Engineer: A proline in a loop of the target, a DNA-binding transcriptional regulator of the MarR family, lies against the aromatic rings of a 71-residue minibinder.

The target sequence is MSNAAAFAATLQVRDTCLCLHAQRAARALARRFDEAFRPLGITSGQYSLLHSLNRPAPPTLGQVAEVLAMDRSTVTANLKPLERRGLAAVAVDPDDRRGRRAALTDAGRNLLARATPIWVEEHARVEQELKADPERLRDDLRRLGRSAAPTPG

The starting binder is MDIKKLTYEQALEAAKAIVEKAKGNKEASEQLGSILKSLENEPIIDPKEKDKWARFYVSVMKNTAKRLLGQ

How do they meet?

Analyst: The binder's second and third helices cover a patch of target strands, loops and helix ends. All structures and outcomes here are computed predictions, not experimental measurements. Each variant is made from the best design so far, the incumbent, and compared with it.

Engineer: Binder Glu27, on helix 2, only grazes target Arg84. What does Glu27→Lys do?

Analyst: It is disfavored by the calculation, and no reliable binding geometry emerges. The substitution puts a positive charge near that arginine, so repulsion is a plausible cause.

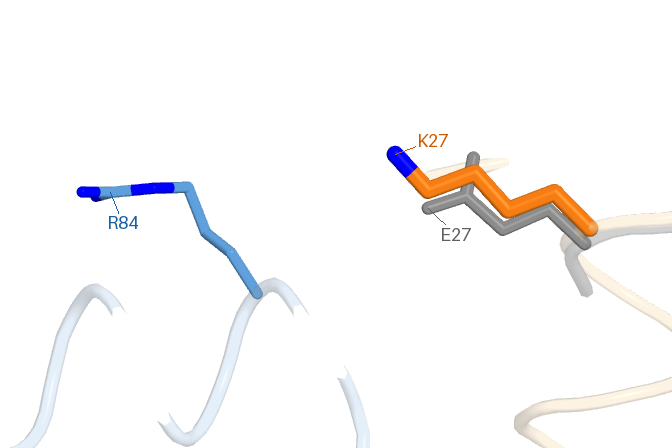
Glu27→Lys beside target Arg84, with the old side chain in gray, the new one in orange and the target in blue. The close-ups each come from a single predicted structure, whose polar contacts are dashed; only those that persist from model to model count as bonds in the text.

Engineer: Glu42, in a binder loop, forms a salt bridge with target Arg109. What about Glu42→Asn?

Analyst: The calculation favors it, and it becomes the incumbent. Asn42 gives up the salt bridge and merely brushes target Pro56, so the contacts don't explain the gain. In general, an exposed salt bridge can be worth little, because water already solvates both charges well.

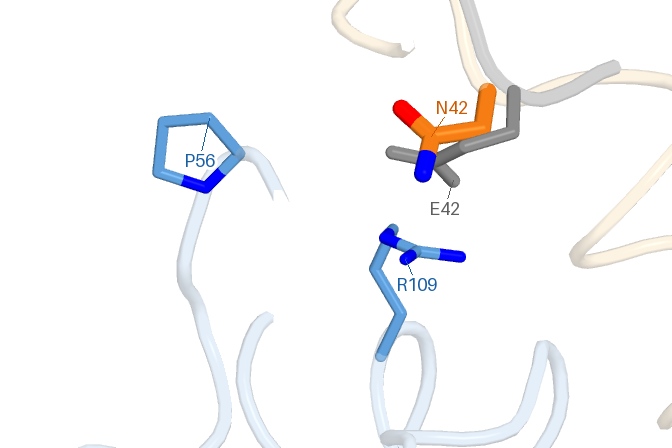
Glu42→Asn with target Pro56 and Arg109.

Engineer: On binder helix 2, Gln31 hydrogen-bonds to the backbone of target Arg84 and rests against Gly86. How does Gln31→Arg fare?

Analyst: It is strongly disfavored, and the binder cannot be placed with confidence. Arginine is longer and charged, so it may lose the amide's hydrogen bond while approaching target Arg84 and Arg85.

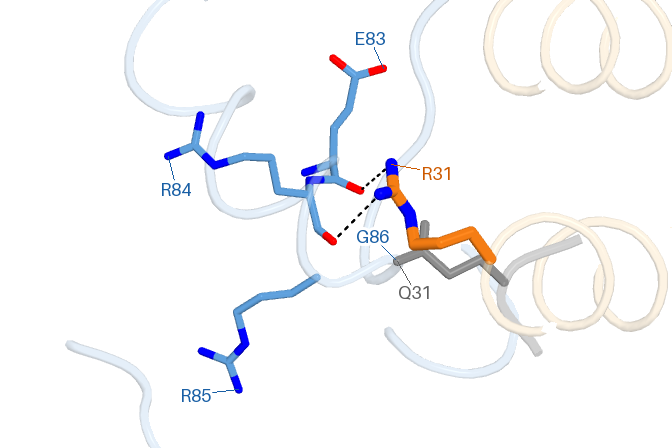
Gln31→Arg with target Glu83, Arg84, Arg85 and Gly86.

Engineer: And Gln31→Tyr, with the same backbone bond and glycine contact at stake?

Analyst: This too is heavily disfavored, with no dependable pose. Tyrosine is neutral, so charge alone cannot explain both results. The end of this target helix probably suits glutamine's particular reach and bonding geometry.

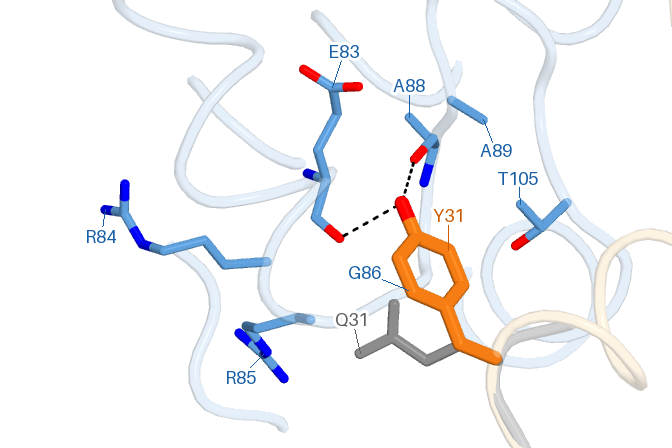
Gln31→Tyr with target residues including Arg84, Gly86, Ala89 and Thr105.

Engineer: Phe56, on binder helix 3, lies against target Pro58, Ala91 and Arg101. What happens with Phe56→Ile?

Analyst: The calculation disfavors it by a wide margin and leaves the complex uncertain. Isoleucine is still hydrophobic, but its short, branched shape probably cannot span the target's loop and strands as a flat ring does.

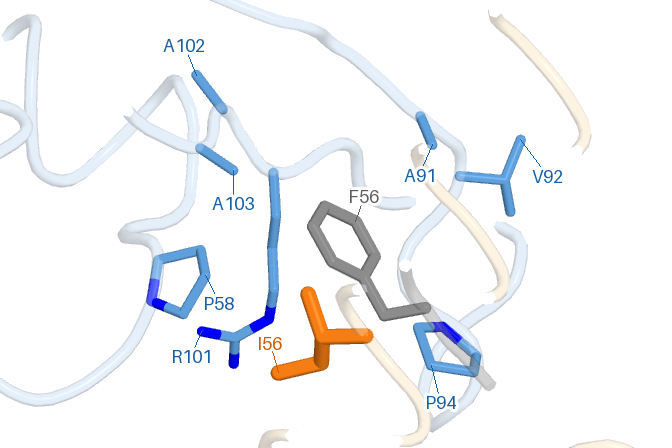
Phe56→Ile with target residues including Pro58, Ala91, Pro94 and Arg101.

Engineer: In the incumbent, Ser38 on helix 2 hydrogen-bonds to the backbone of target Leu104 and touches Thr105. What of Ser38→Glu?

Analyst: That variant is sharply disfavored and has no trustworthy pose. A serine that reaches the target backbone implies a close approach, likely leaving too little room for a longer, charged side chain.

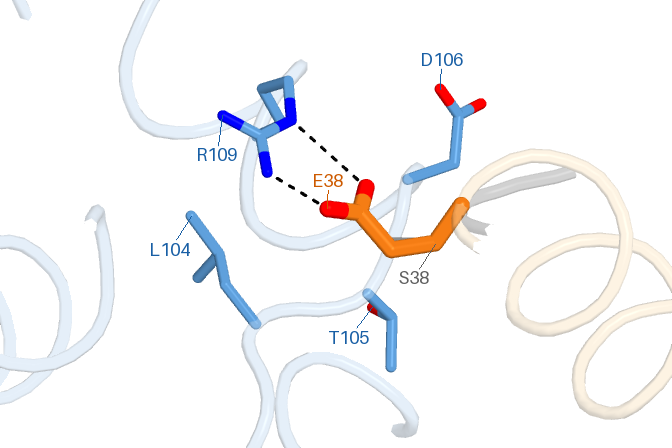
Ser38→Glu with target Leu104, Thr105, Asp106 and Arg109.

Engineer: Binder loop residue Ile45 makes glancing contact with target Pro56. How does Ile45→Thr compare?

Analyst: It is favored by the calculation and joins Asn42 in the incumbent. Thr45 has no persistent target contact, but its neighbor Ile44 now rests on target Ala57. A smaller, more polar residue may let the loop settle differently.

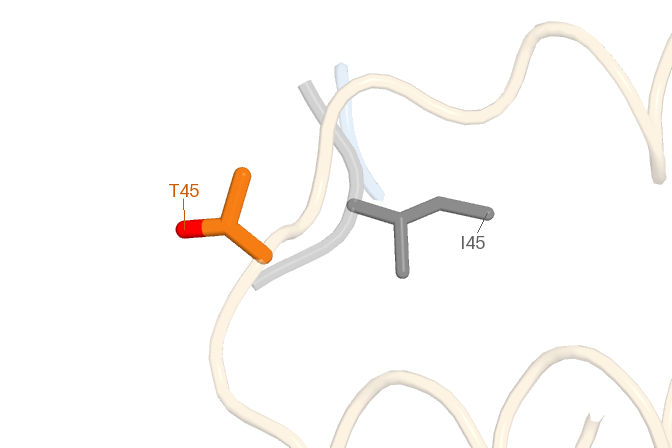
Ile45→Thr, with the old binder laid onto the new pose and no target residue near enough to draw.

Engineer: With Thr45 in place, binder Gln31 still meets the target's Arg84 backbone and Gly86. What does Gln31→Arg do in this background?

Analyst: Again the calculation strongly disfavors it, and no convincing pose results. The loop substitution apparently does nothing to relax the demands on position 31.

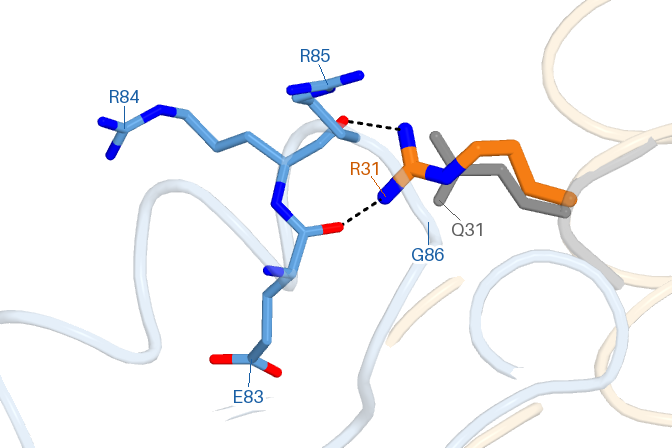
Gln31→Arg in the Thr45 background, with target Glu83, Arg84, Arg85 and Gly86.

Engineer: Ser59, on binder helix 3, just reaches target Ala91. What about Ser59→Glu?

Analyst: It is neither favored nor disfavored, so serine stays. Glu59 lies against Ala91, while binder Val60 loses its contact with that residue. The two changes may simply cancel.

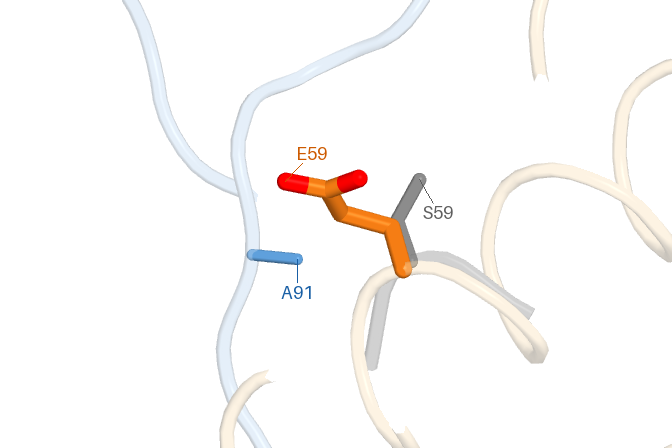
Ser59→Glu beside target Ala91.

Engineer: Farther along that helix, Arg67 hydrogen-bonds to the backbone of target Glu83. How does Arg67→Glu come out?

Analyst: It is greatly disfavored, with the binder's placement unresolved. Glutamate cannot donate a hydrogen bond to a backbone carbonyl, and its charge may also repel the Glu83 side chain.

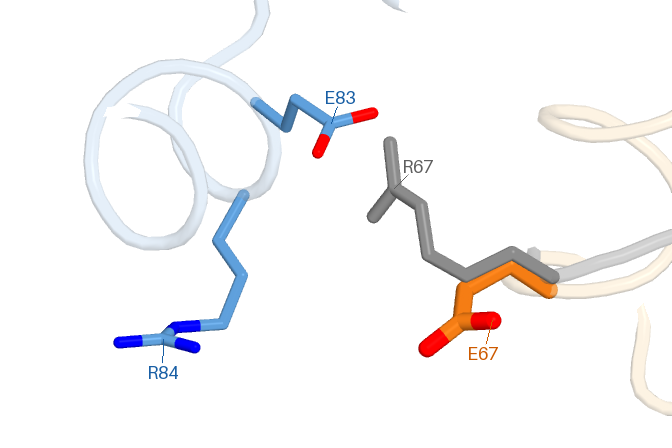
Arg67→Glu with target Glu83 and Arg84.

Engineer: Ser34, on binder helix 2, hydrogen-bonds to the backbone of target Asp106 and Ala107, and its own backbone also bonds to that of Asp106. What follows from Ser34→Lys?

Analyst: The calculation heavily disfavors it and gives no reliable complex. Serine seems to cap the start of a target helix, where backbone NH groups need partners. Lysine cannot accept those bonds through its side chain, and its bulk probably forces the backbones apart.

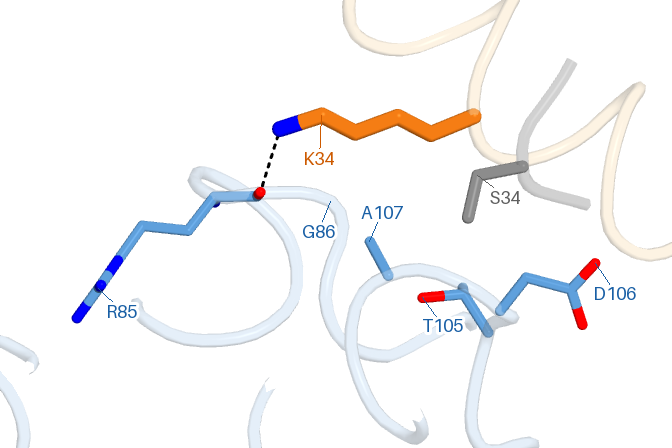
Ser34→Lys with target Arg85, Gly86, Thr105, Asp106 and Ala107.

Engineer: Trp53, on binder helix 3, nestles among target Ala57, Pro58, Pro94 and Arg101. What does Trp53→Ala do?

Analyst: It is strongly disfavored. Ala53 keeps only a faint touch on Pro58. Binder Lys52 loses its Pro94 contact and its salt bridge to target Asp95, and binder Arg67 loses its backbone bond. Binder Ile3 and Phe56 gain contact with Pro94, and binder Arg55 pairs with Asp95, but these apparently cannot replace a broad ring lying between the prolines.

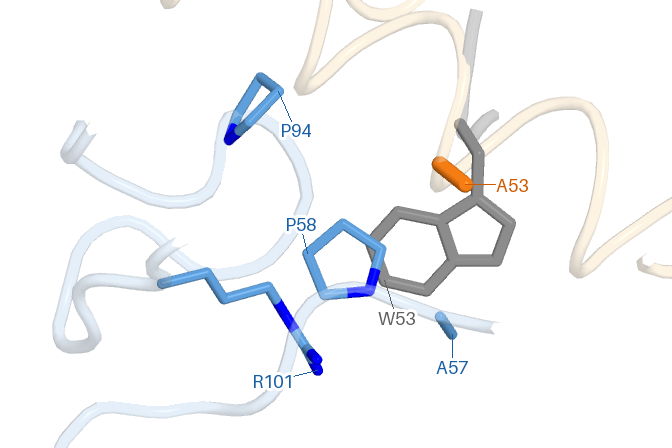
Trp53→Ala with target Ala57, Pro58, Pro94 and Arg101.

Engineer: Val60, on the same binder helix, sits against target strand residues Ala89 and Ala91. And Val60→Ala?

Analyst: The calculation strongly favors it, so Ala60 is carried forward with Asn42 and Thr45. Alanine only skims target Ala89, Val90 and Ala91. Elsewhere, however, binder Ser34 gains a hydrogen bond to target Thr105, binder Ile35 meets target Ala89, and binder Phe56 reaches target Ala103. Valine may act as a spacer, whose removal lets both helices seat more closely.

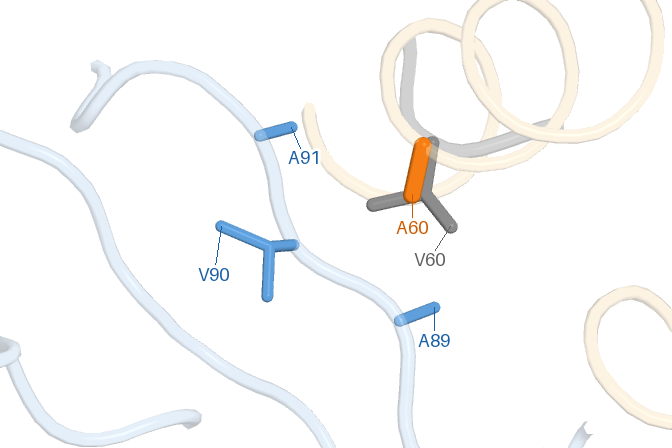
Val60→Ala with target Ala89, Val90 and Ala91.

Engineer: Binder Gln31 retains its bond to the target's Arg84 backbone and its Gly86 contact. What about Gln31→Gly?

Analyst: It is disfavored by a large margin. Gly31 hardly reaches Gly86. The binder loses the backbone bond from Ser34 to target Asp106, the Ser38 bond to target Leu104, and the Pro43 contact with target Pro56. It gains an Ala60 contact with target Ala89 and an Arg67 salt bridge with target Glu83. Since both larger and smaller replacements fare badly, glutamine probably helps hold helix 2 in register.

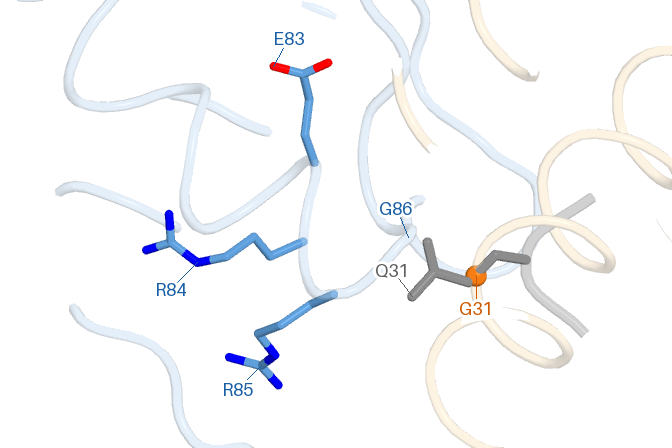
Gln31→Gly with target Glu83, Arg84, Arg85 and Gly86.

Engineer: Binder Arg67 still bonds to the backbone of target Glu83. How does Arg67→Ser fare?

Analyst: The calculation disfavors it. Ser67 makes no lasting target contact. Taken with the glutamate variant, this suggests the position needs a long hydrogen-bond donor, and that a negative charge adds a further penalty.

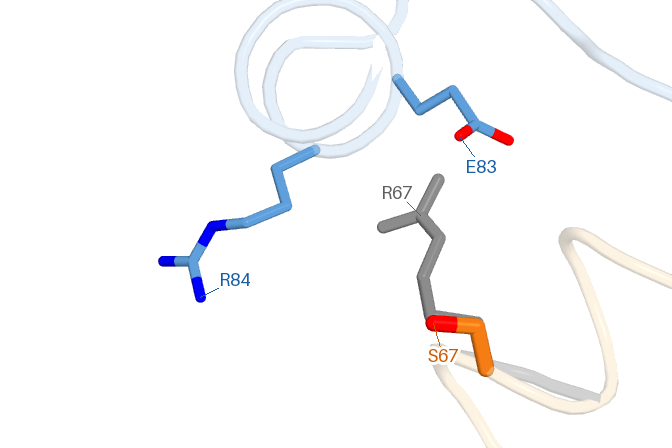
Arg67→Ser with target Glu83 and Arg84.

Engineer: Ile35, on binder helix 2, now leans on target Ala89. What happens with Ile35→Phe?

Analyst: That substitution is severely disfavored, and no well-defined pose remains. The ring is probably too large for the space between the binder helix and the target strand.

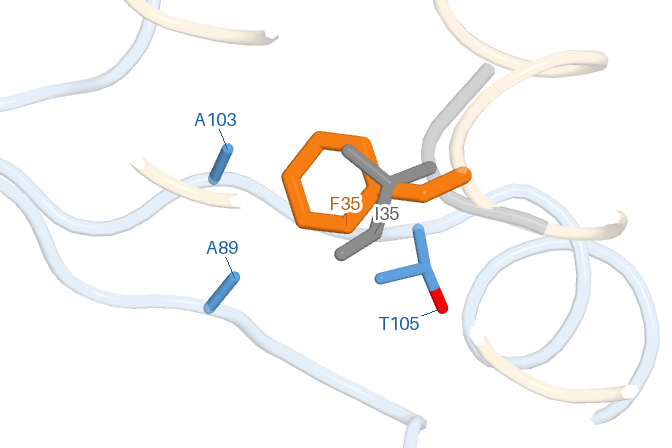
Ile35→Phe with target Ala89, Ala103 and Thr105.

Engineer: Lys37, also on binder helix 2, lies alongside target Asp106. What about Lys37→Ile?

Analyst: The calculation is essentially indifferent, and the incumbent keeps lysine. Ile37 touches Asp106 as well, suggesting that this contact depends more on the side chain's carbon atoms than on its charge.

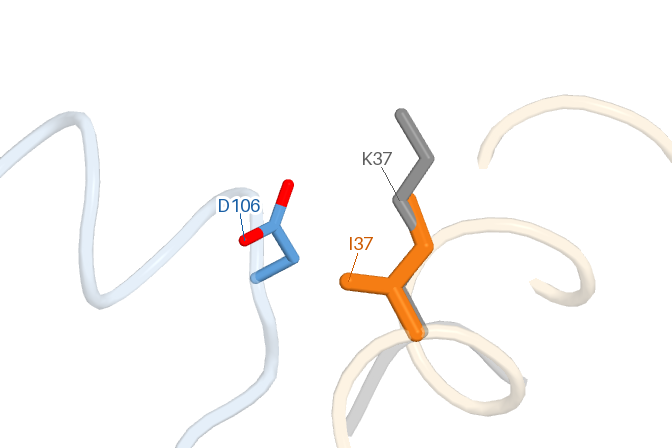
Lys37→Ile beside target Asp106.

Engineer: Tyr57, on binder helix 3, covers target Ala103. How does Tyr57→Phe compare?

Analyst: It comes out about level, so tyrosine stays. Phe57 keeps the Ala103 contact, and binder Asn42 gains a hydrogen bond to the backbone of target Pro56. The ring seems to do the work here, with little need for the hydroxyl.

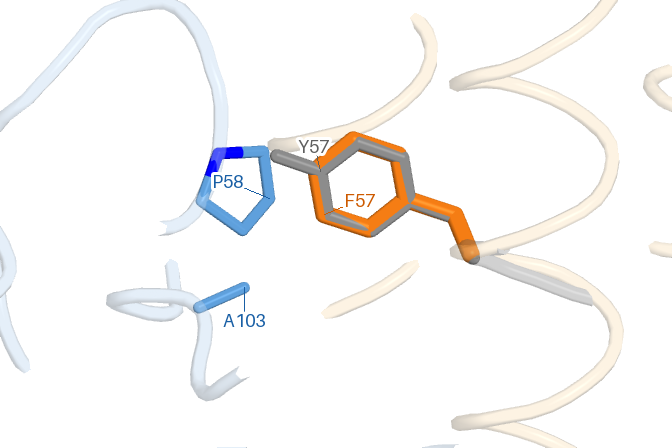
Tyr57→Phe with target Pro58 and Ala103.

Engineer: Glu49, on binder helix 3, has no stable contact with the target. What does Glu49→Lys do?

Analyst: It is disfavored by the calculation. Lys49 finds no steady partner either, so contacts don't account for the result. Longer-range repulsion from this arginine-rich target is one possibility.

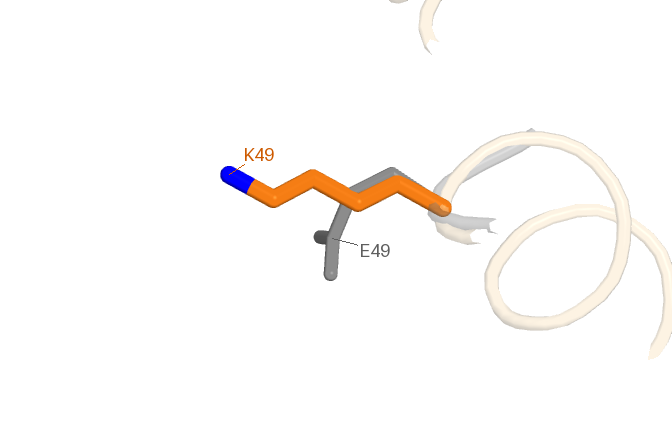
Glu49→Lys, with no target residue near enough to draw.

Engineer: Which design stands best overall?

Analyst: The incumbent carrying Glu42→Asn, Ile45→Thr and Val60→Ala. The calculation strongly favors it over the start, and its interface is predicted with confidence.

Its sequence is MDIKKLTYEQALEAAKAIVEKAKGNKEASEQLGSILKSLENNPITDPKEKDKWARFYVSAMKNTAKRLLGQ

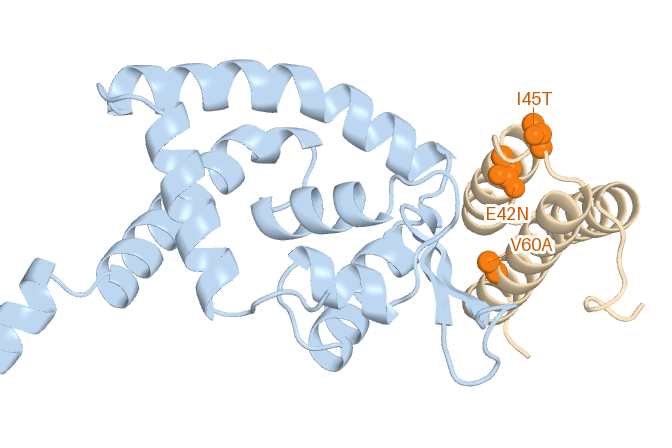
The whole final complex, with the target in pale blue, the binder in pale orange and the side chains that differ from the start as orange spheres.

Engineer: What does this target want from a binder?

Analyst: The predictions favor broad aromatic rings on binder helix 3. Trp53 and Phe56 cover the target's Pro58, Pro94 and Arg101, while either tyrosine or phenylalanine at binder position 57 serves against target Ala103.

They also favor polar side chains of the proper length to bond with the target's backbone. Binder Gln31 and Arg67 reach the target helix end at Arg84 and Glu83, and the binder's small Ser34 and Ser38 fit against the target stretch from Leu104 to Ala107.

Over the target strand at Ala89 and Ala91, the modelled fit is better with alanine than valine at binder position 60, and with isoleucine than phenylalanine at 35. In the binder loop, the neutral, polar Asn42 and Thr45 are preferred, although neither makes much contact.

The predictions argue against long side chains at those serines, removing the rings at 53 or 56, replacing Gln31 or Arg67, and turning binder Glu27 or Glu49 into lysine. They favor a binder that sits close, with its rings on the prolines and its hydrogen bonds on the backbone.